Student: What is the target?

Tutor: An acid-resistant protein from Pseudomonadota, possibly just one domain of it.

Student: And the site? These are the starting sequences.

Target: MSLHLERVLLLAKVPLFAYLRTDQLSRLAPLLEPVAWAKGERVFDKGDMGLELYILTSGHIGISVDADPTCQIFINELWAGDCLGEMALIDNEPRSATAHALEDTQALALEKDRLHGLLMSYPELGIGMLRALSQRLRAMTPKLAKNVK

Binder, a 66-residue minibinder: SLREEAREAVRVILRYYHGDIYVLYFASKLLNLLARFTKDPELRRELREYAREVFDVYEEVRRRRR

The two are predicted to dock like this:
């Protein structure tokens, strides 16, 4: 399986890009860059300006919110195939949580500016992302999907 | 057309979000982002209007959940 096709398949698992066509995902695949973290390394801190999303290819990331040290808990742990930080591509808000590599971890990064440059060149891709979100919602409601016919 | 696709997507989002306020927030931010990048002034205006409409629903739902 080619590196490009592997990247297309990983991109299809990102909620923002779910339901995009293969030709649309193929425009995103070359924008991905490999990154890695050692066990214990911080991927990003809560409050950082988010500039990338990550699609994990190996390893294990833990997500915590450190605003309440008695709390605890959190919550998400992410593994190969999971996506981290997709909101950073869309809004200008800081990261809402801290991410740690719980073991040596590898991922593919998609930088916000690279995605935005692509969207400026291919606005139909951006409308496709909006449509992908709507199709995801419709797929979660099977009895209403019947009425759309 | 891109305009019809955007309108239909927003209609579906507003009808089927099922109280998921993150979808509404996400959609509003995506609509504003796309409005910044489109060169078609009519589509830009419509996307901004959709973004405001979706965000208003988000705010209303968020306030009810206090």
């Amino acid at each position: 399986m080619s590196l490009h096709l592997e990247r297309v398949l990983l991109l299809a698992k990102v909620p923002l890009f779910a339901y995009l066509r293969t030709d649309q995902l193929s425009r995103l695949a070359p924008l991905l860059e490999p990154v890695a973290w050692a066990k214990g390394e911080r991927v990003f801190d809560k409050g950082d300006m988010g500039l990338e999303l990550y699609i994990l290819t190996s390893g294990h990331i833990g997500i915590s919110v450190d605003a309440d040290p008695t709390c605890q808990i959190f919550i998400n742990e992410l593994w190969a195939g999971d996506c981290l930080g997709e909101m950073a591509l869309i809004d200008n808000e800081p990261r809402s949580a801290t991410a740690h590599a719980l073991e040596d971890t590898q991922a593919l990064a998609l930088e916000k500016d690279r995605l935005h440059g692509l969207l400026m060149s291919y606005p139909e891709l951006g409308i496709g992302m909006l449509r992908a979100l709507s199709q995801r919602l419709r797929a979660m409601t099977p009895k209403l999907a019947k009425n759309v016919k | 057309s891109l305009r019809e696709e955007a309108r239909e997507a927003v209609r579906v989002i507003l009808r089927y979000y099922h109280g998921d306020i993150y979808v509404l927030y996400f959609a509003s931010k995506l609509l504003n982002l796309l409005a910044r990048f489109t060169k078609d002034p009519e589509l830009r205006r419509e996307l901004r209007e959709y973004a405001r409409e979706v965000f208003d629903v988000y705010e209303e739902v968020r306030r009810r959940r206090r």

Tutor: The site is mostly helical. The target offers a nonpolar surface including Met87, Ile90, Leu130, Leu133 and Leu137, along with charged residues such as Asp91, Arg131 and Arg138. The binder meets it with its first two helices. Every structure and outcome here is a computed prediction, not a laboratory measurement. Each step edits the incumbent, the best binder so far.

Student: Does L30V/L31G/F37R give the target a stronger partner than the starting design?

Tutor: No, a far weaker one is predicted. These second-helix positions hold nonpolar contacts: Leu30 with the target's Ile90, Met129 and Leu130, Leu31 with its Leu130, and Phe37 with its His116, Leu119 and Met120. The edited binder has no reliable placement, so blaming lost nonpolar surface is an inference.

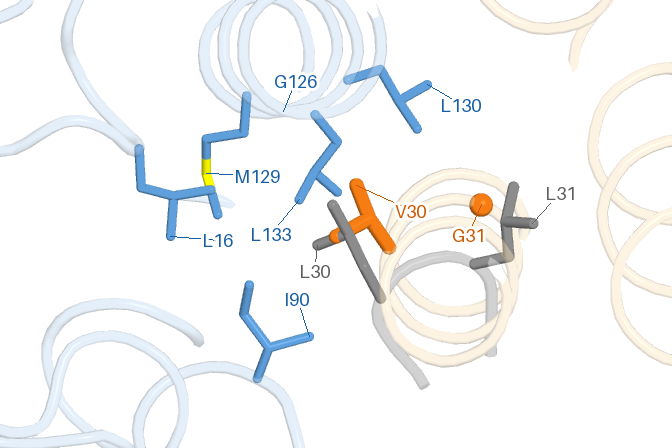
L30V and L31G near target Ile90, Met129 and Leu130, with old side chains gray, new ones orange and target residues blue. Throughout, dashed lines are the polar contacts of just the one model drawn; a bond that most other predictions lack is treated as absent in the text.

Student: How does H18R/F26M alter the way the binder recognises the target?

Tutor: Predicted recognition improves, making this the incumbent. In the first helix, Arg18 touches target Thr141 without histidine's hydrogen bond. In the second, Met26 keeps target Met87 and Ile90, trading Leu16 and Glu86 for Leu133. A flexible chain may fit better than a ring, though either edit could be responsible.

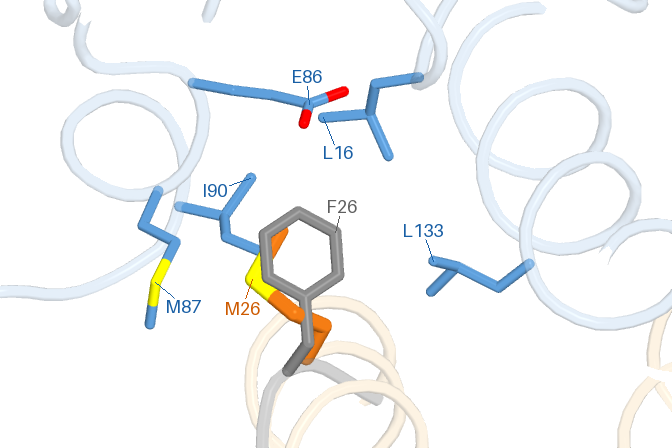
F26M beside target Met87, Ile90 and Leu133.

Student: Is R11Q/L30T expected to be affinity-enhancing or affinity-reducing?

Tutor: Expected to be strongly reducing. Gln11 removes a first-helix positive charge near target Arg138 but makes no lasting contact. Thr30 keeps target Met129 and Leu130 and loses Ile90. A short, polar side chain probably suits that greasy spot poorly.

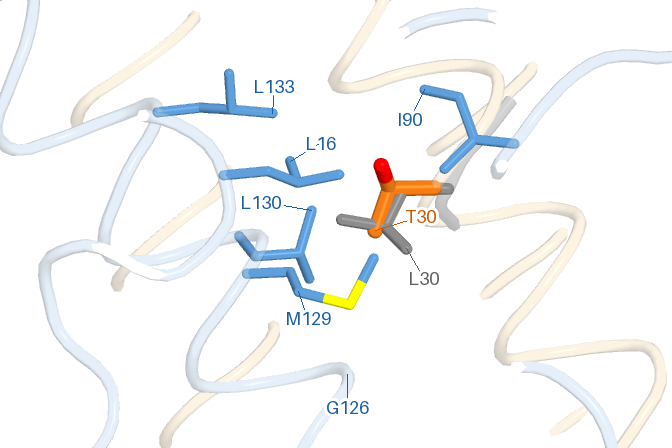
L30T among target Ile90, Met129 and Leu130.

Student: Tell me plainly whether V12D/M26W helps or harms binding.

Tutor: It harms predicted binding. The first helix's Val12 rests against target Ser134 and Arg138, whereas Asp12 hardly reaches them and forms no salt bridge. Trp26 keeps target Met87 and Ile90 but loses Leu133, perhaps because its ring fits awkwardly.

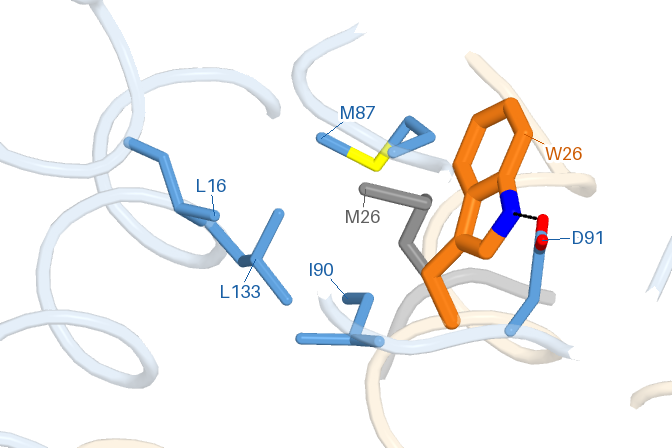
M26W near target Met87, Ile90 and Leu133.

Student: Could you check whether R11E/L31F makes a stronger partner than the incumbent?

Tutor: A much weaker one, by prediction. Reversing the charge near target Arg138 looks attractive, but Glu11 finds no steady partner. Phe31 still meets target Leu130, while binder Ala9 loses it. The ring may disturb how the helices sit.

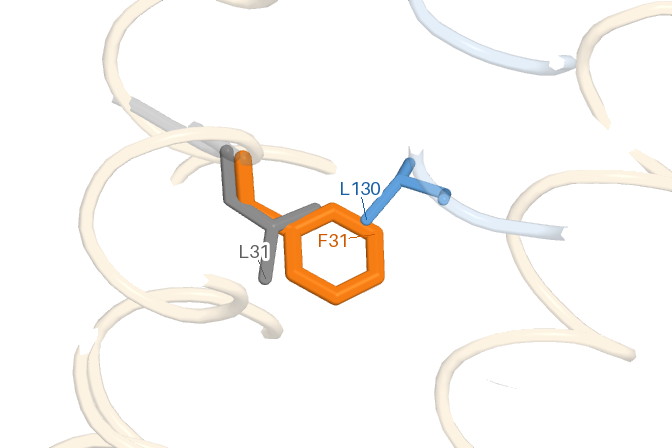
L31F beside target Leu130.

Student: What does L2F/R11A/L33R do to recognition?

Tutor: Modelled recognition worsens greatly. At the binder's tip, Phe2 keeps leucine's contacts with target Pro123, Glu124 and Ile127, while Ala11 makes none that last. In the second helix, Arg33 retains target His116 and hydrogen-bonds to Ile90's backbone, but approaches Lys112, which may repel it. Each Arg11 replacement has accompanied a large loss, so that arginine may matter too.

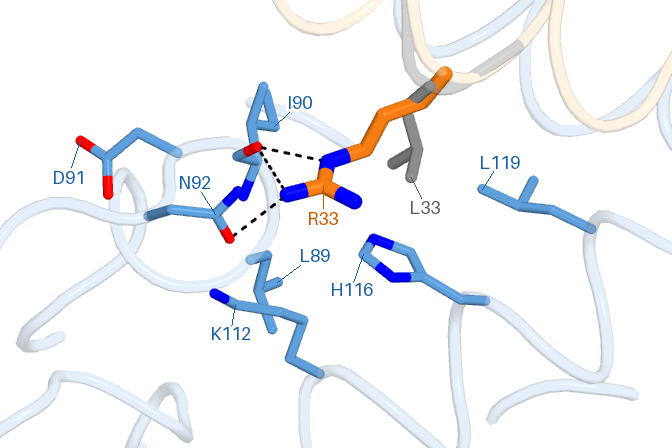
L33R near target Ile90, Lys112 and His116.

Student: Should E5W/Y17I enhance affinity or reduce it?

Tutor: It is expected to reduce it sharply. Both edits are in the first helix, where Glu5 forms a salt bridge with target Arg131 and Tyr17 grazes target Leu137. Tryptophan cannot supply that charge pairing, but with no dependable model of the complex, the cause is uncertain.

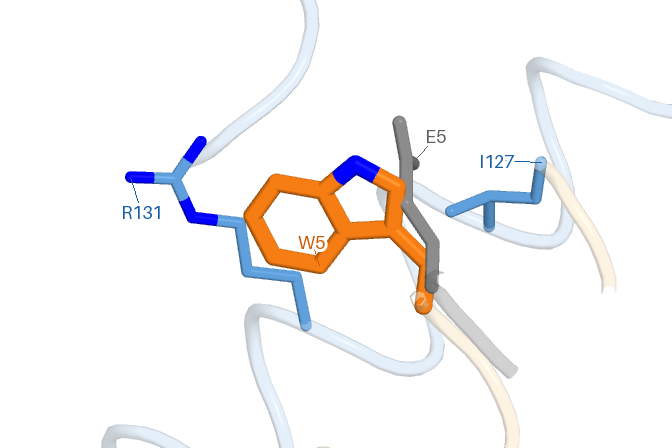
E5W near target Ile127 and Arg131.

Student: Does Y17A/L31G help or harm?

Tutor: Neither, really, in the predictions, so the incumbent stays. Ala17 gives up a faint contact with target Leu137, and Gly31 loses target Leu130. Both original side chains seem dispensable, which points to L30V or F37R in the opening step.

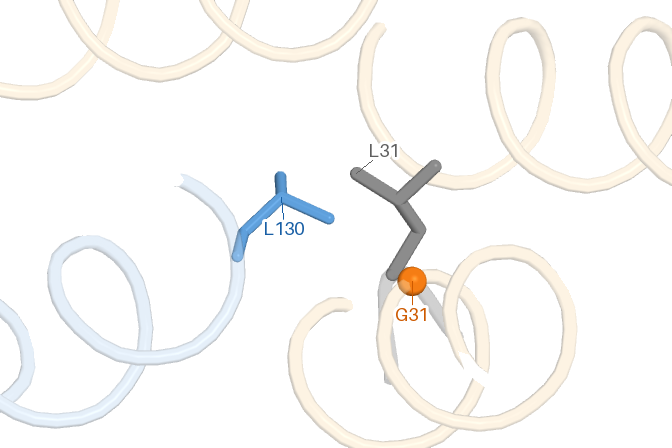
L31G beside target Leu130.

Student: Does the target get a stronger partner with E5L/L30I?

Tutor: No, the predicted partner is far weaker, with no trustworthy placement. Leu5 cannot form the salt bridge to target Arg131. Ile30 stays nonpolar but, like valine and threonine, branches near the backbone, which may fit poorly against target Met129 and Leu130.

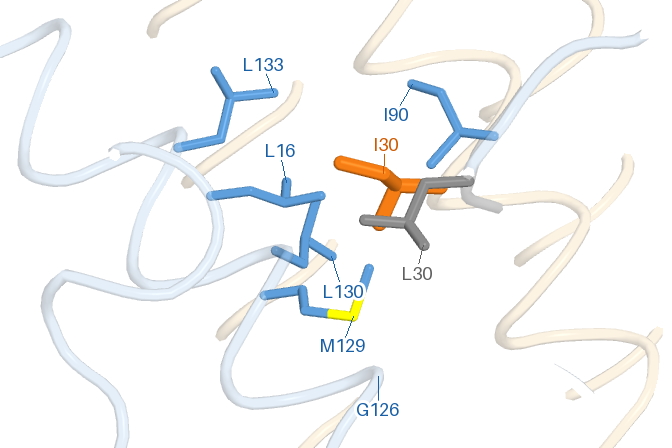
L30I among target Ile90, Met129 and Leu130.

Student: How does M26F/L34M/F37L change recognition?

Tutor: Computed recognition worsens. Along the second helix, Phe26 adds target Leu16 and Glu86, Met34 adds target Ile127 to Gly126, and Leu37 keeps phenylalanine's partners. The contacts don't explain the loss, though it fits a preference for methionine at 26.

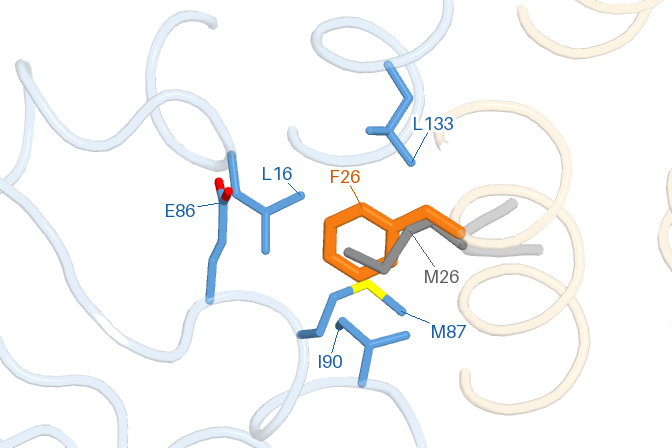
M26F near target Leu16, Glu86, Met87, Ile90 and Leu133.

Student: Is V10I/L31F affinity-enhancing or affinity-reducing?

Tutor: Expected to be heavily reducing, and the binder cannot be placed with confidence. The first helix's Val10 only skims target Leu130, which binder Leu31 also touches. Enlarging both may crowd the space, consistent with position 31 tolerating glycine while both phenylalanine variants fare badly.

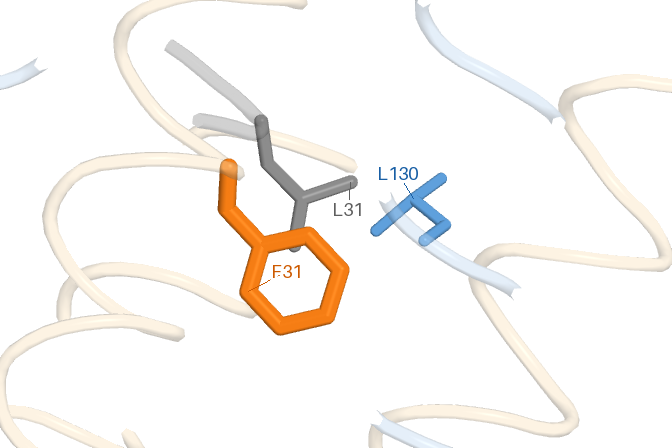
L31F next to target Leu130.

Student: Plainly, does Y16H/D20G help or harm?

Tutor: It helps predicted binding and becomes the incumbent. Late in the first helix, Tyr16 only brushes the target, whereas His16 lies against its Leu137 and Arg138 and hydrogen-bonds to Thr141. In the loop, Gly20 loosens aspartate's contact with target Leu137 but removes a charge from beside it. Binder Leu30 also gains target Leu133. Either edit may allow closer seating.

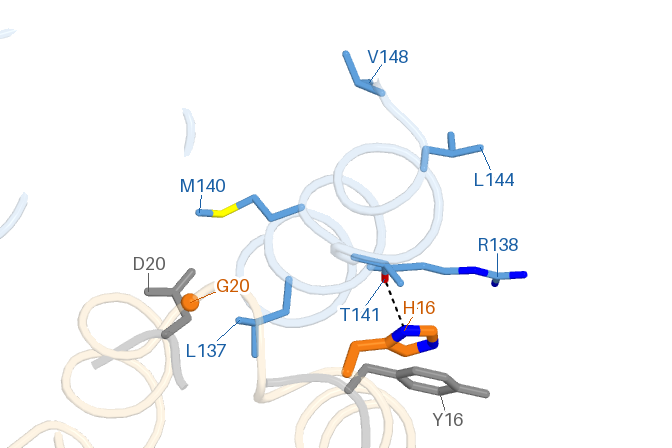
Y16H and D20G near target Leu137, Arg138, Met140 and Thr141.

Student: Would E5Q/Y22V/F37L make a stronger partner?

Tutor: Yes, a stronger one is predicted, and it takes over as incumbent. Glu5 by now merely grazes target Ile127, as does Gln5. In the second helix, Val22 gives up tyrosine's contact with target Met87, and Leu37 keeps target His116, Leu119 and Met120. These contacts don't account for the gain, and F37L also appears in an earlier loss.

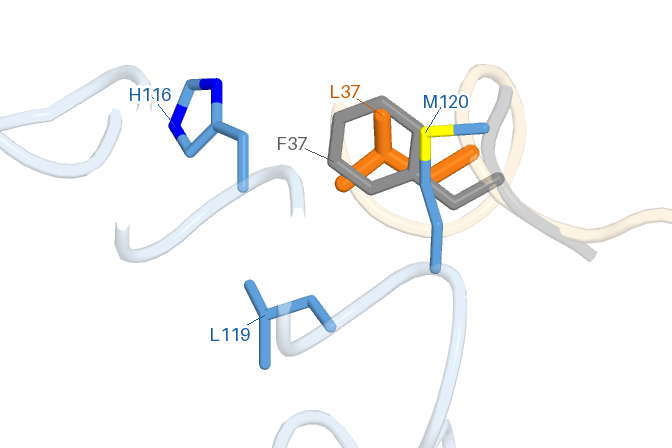
F37L against target His116, Leu119 and Met120.

Student: How does Q5I/H16Q affect recognition?

Tutor: Predicted recognition worsens markedly. Ile5 settles against target Ile127 and Arg131. Gln16 keeps target Leu137 and hydrogen-bonds to Thr141, but loses Arg138. Histidine's ring may matter, or position 5 may favor polarity, since its nonpolar replacements all accompany large losses.

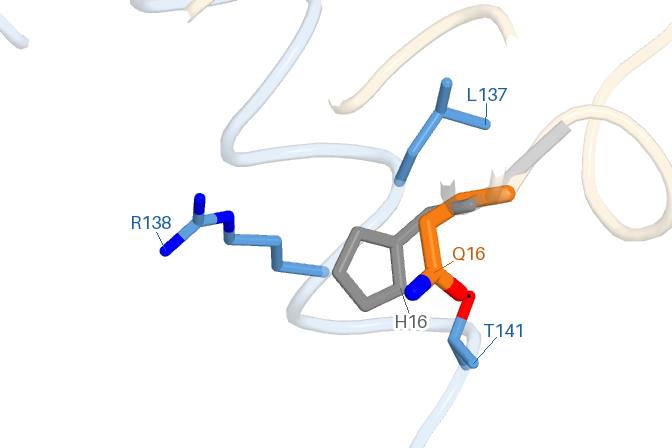
H16Q near target Leu137, Arg138 and Thr141.

Student: Do you expect V12H/Y25N/L33M to enhance or reduce affinity?

Tutor: It is expected to reduce it greatly. His12 keeps valine's partners and adds hydrogen bonding to target Ser134. In the second helix, however, Asn25 loses target Met87, and Met33 keeps target His116 but loses Ile90. The polar gains may not repay the lost nonpolar cover.

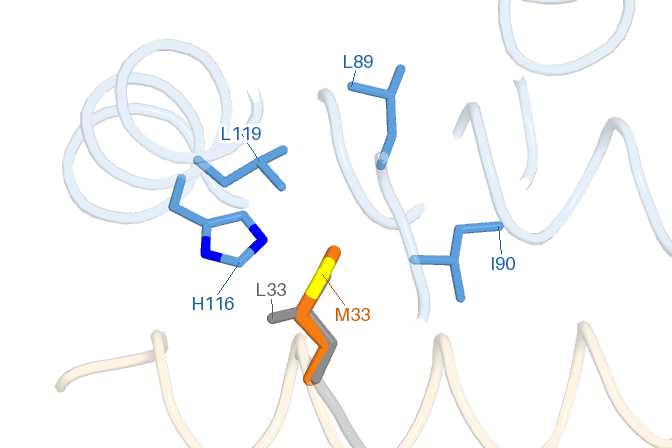
L33M near target Ile90 and His116.

Student: Is Q5L/I13Q/K29P a help or a harm?

Tutor: A severe predicted harm, leaving no credible bound arrangement. Gln5 and Lys29 have only faint target contacts, but the first helix's Ile13 nestles against target Leu130, Ser134 and Leu137. Glutamine there could bury a polar group, and Pro29 could kink the second helix.

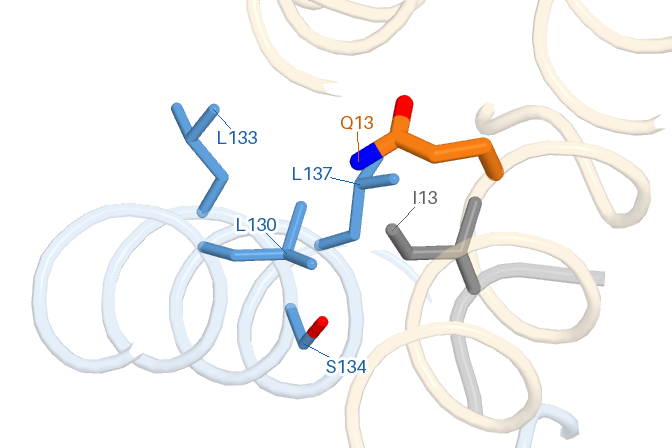
I13Q among target Leu130, Ser134 and Leu137.

Student: Could you check whether V23K/L37E offers the target a stronger partner?

Tutor: The prediction is a weaker one. Early in the second helix, Val23 meets target Leu133, Arg136, Leu137 and Met140, while Lys23 keeps only Arg136 and Leu137. Glu37 keeps target Met120 but loses His116 and Leu119. Charges probably suit these largely nonpolar patches poorly.

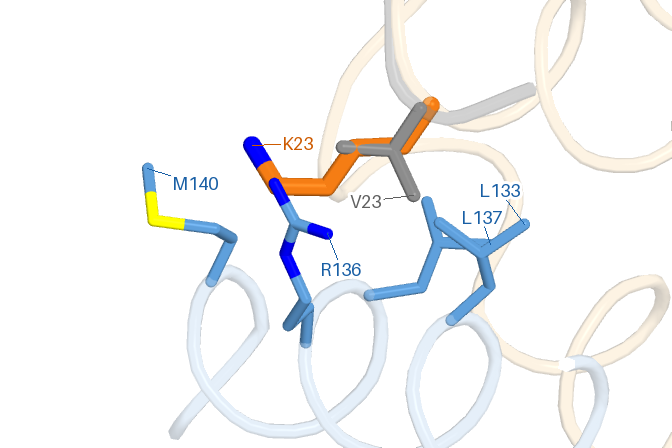
V23K near target Leu133, Arg136, Leu137 and Met140.

Student: How does I13L/G19Y alter recognition?

Tutor: Modelled recognition worsens. Leu13 keeps target Ser134 and Leu137 but loses Leu130, suggesting isoleucine's shape matters. At the first helix's end, Tyr19 reaches target Met140, Thr141 and Pro142, where glycine makes little contact, though replacing glycine might strain the turn.

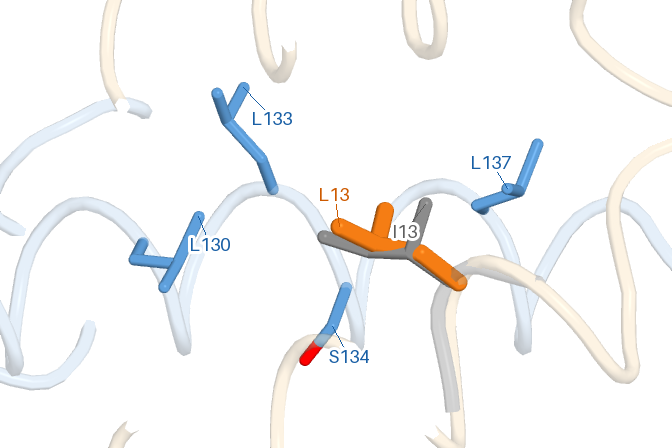
I13L beside target Leu130, Ser134 and Leu137.

Student: Which design is best overall?

Tutor: The one carrying E5Q/Y16H/H18R/D20G/Y22V/M26 as its methionine from F26M, together with F37L. It is predicted to bind far better than the start, with a confidently modelled interface.

Its sequence: SLREQAREAVRVILRHYRGGIVVLYMASKLLNLLARLTKDPELRRELREYAREVFDVYEEVRRRRR

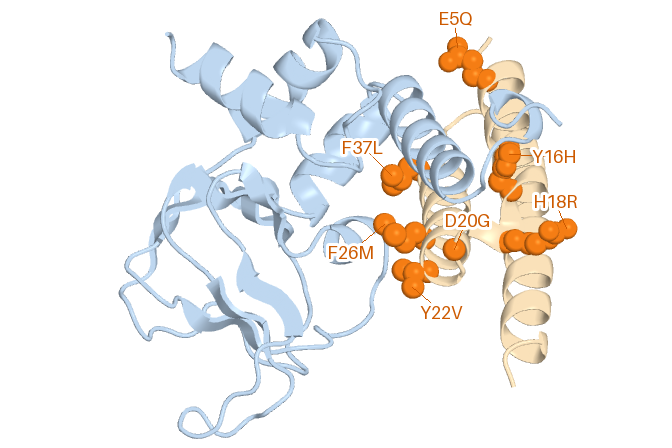
The final complex, with the target pale blue, the binder pale orange and side chains that differ from the start as orange spheres.

Student: So what does this target want from a binder?

Tutor: The predictions favor a closely fitted nonpolar face, although edits come in groups, so individual preferences are inferred. At the center, binder Ile13 and Leu30 cover target Leu130 and its neighbors. Flexible Met26, with Tyr25 and Leu33, covers target Met87 and Ile90.

Toward one end, compact Val12 and Val23 and the ring of His16 surround the target's stretch from Leu133 to Met140, with glycine in the loop at 20. Toward the other, binder position 37 suits a nonpolar side chain against target His116, Leu119 and Met120.

The predictions also favor keeping binder position 5 polar and retaining Arg11. They argue against charges at 12, 23, 33 or 37, branching near the backbone at 30, aromatic rings at 26 or 31, and proline within the second helix. Extra contacts or hydrogen bonds at the edges do not reliably improve predicted binding.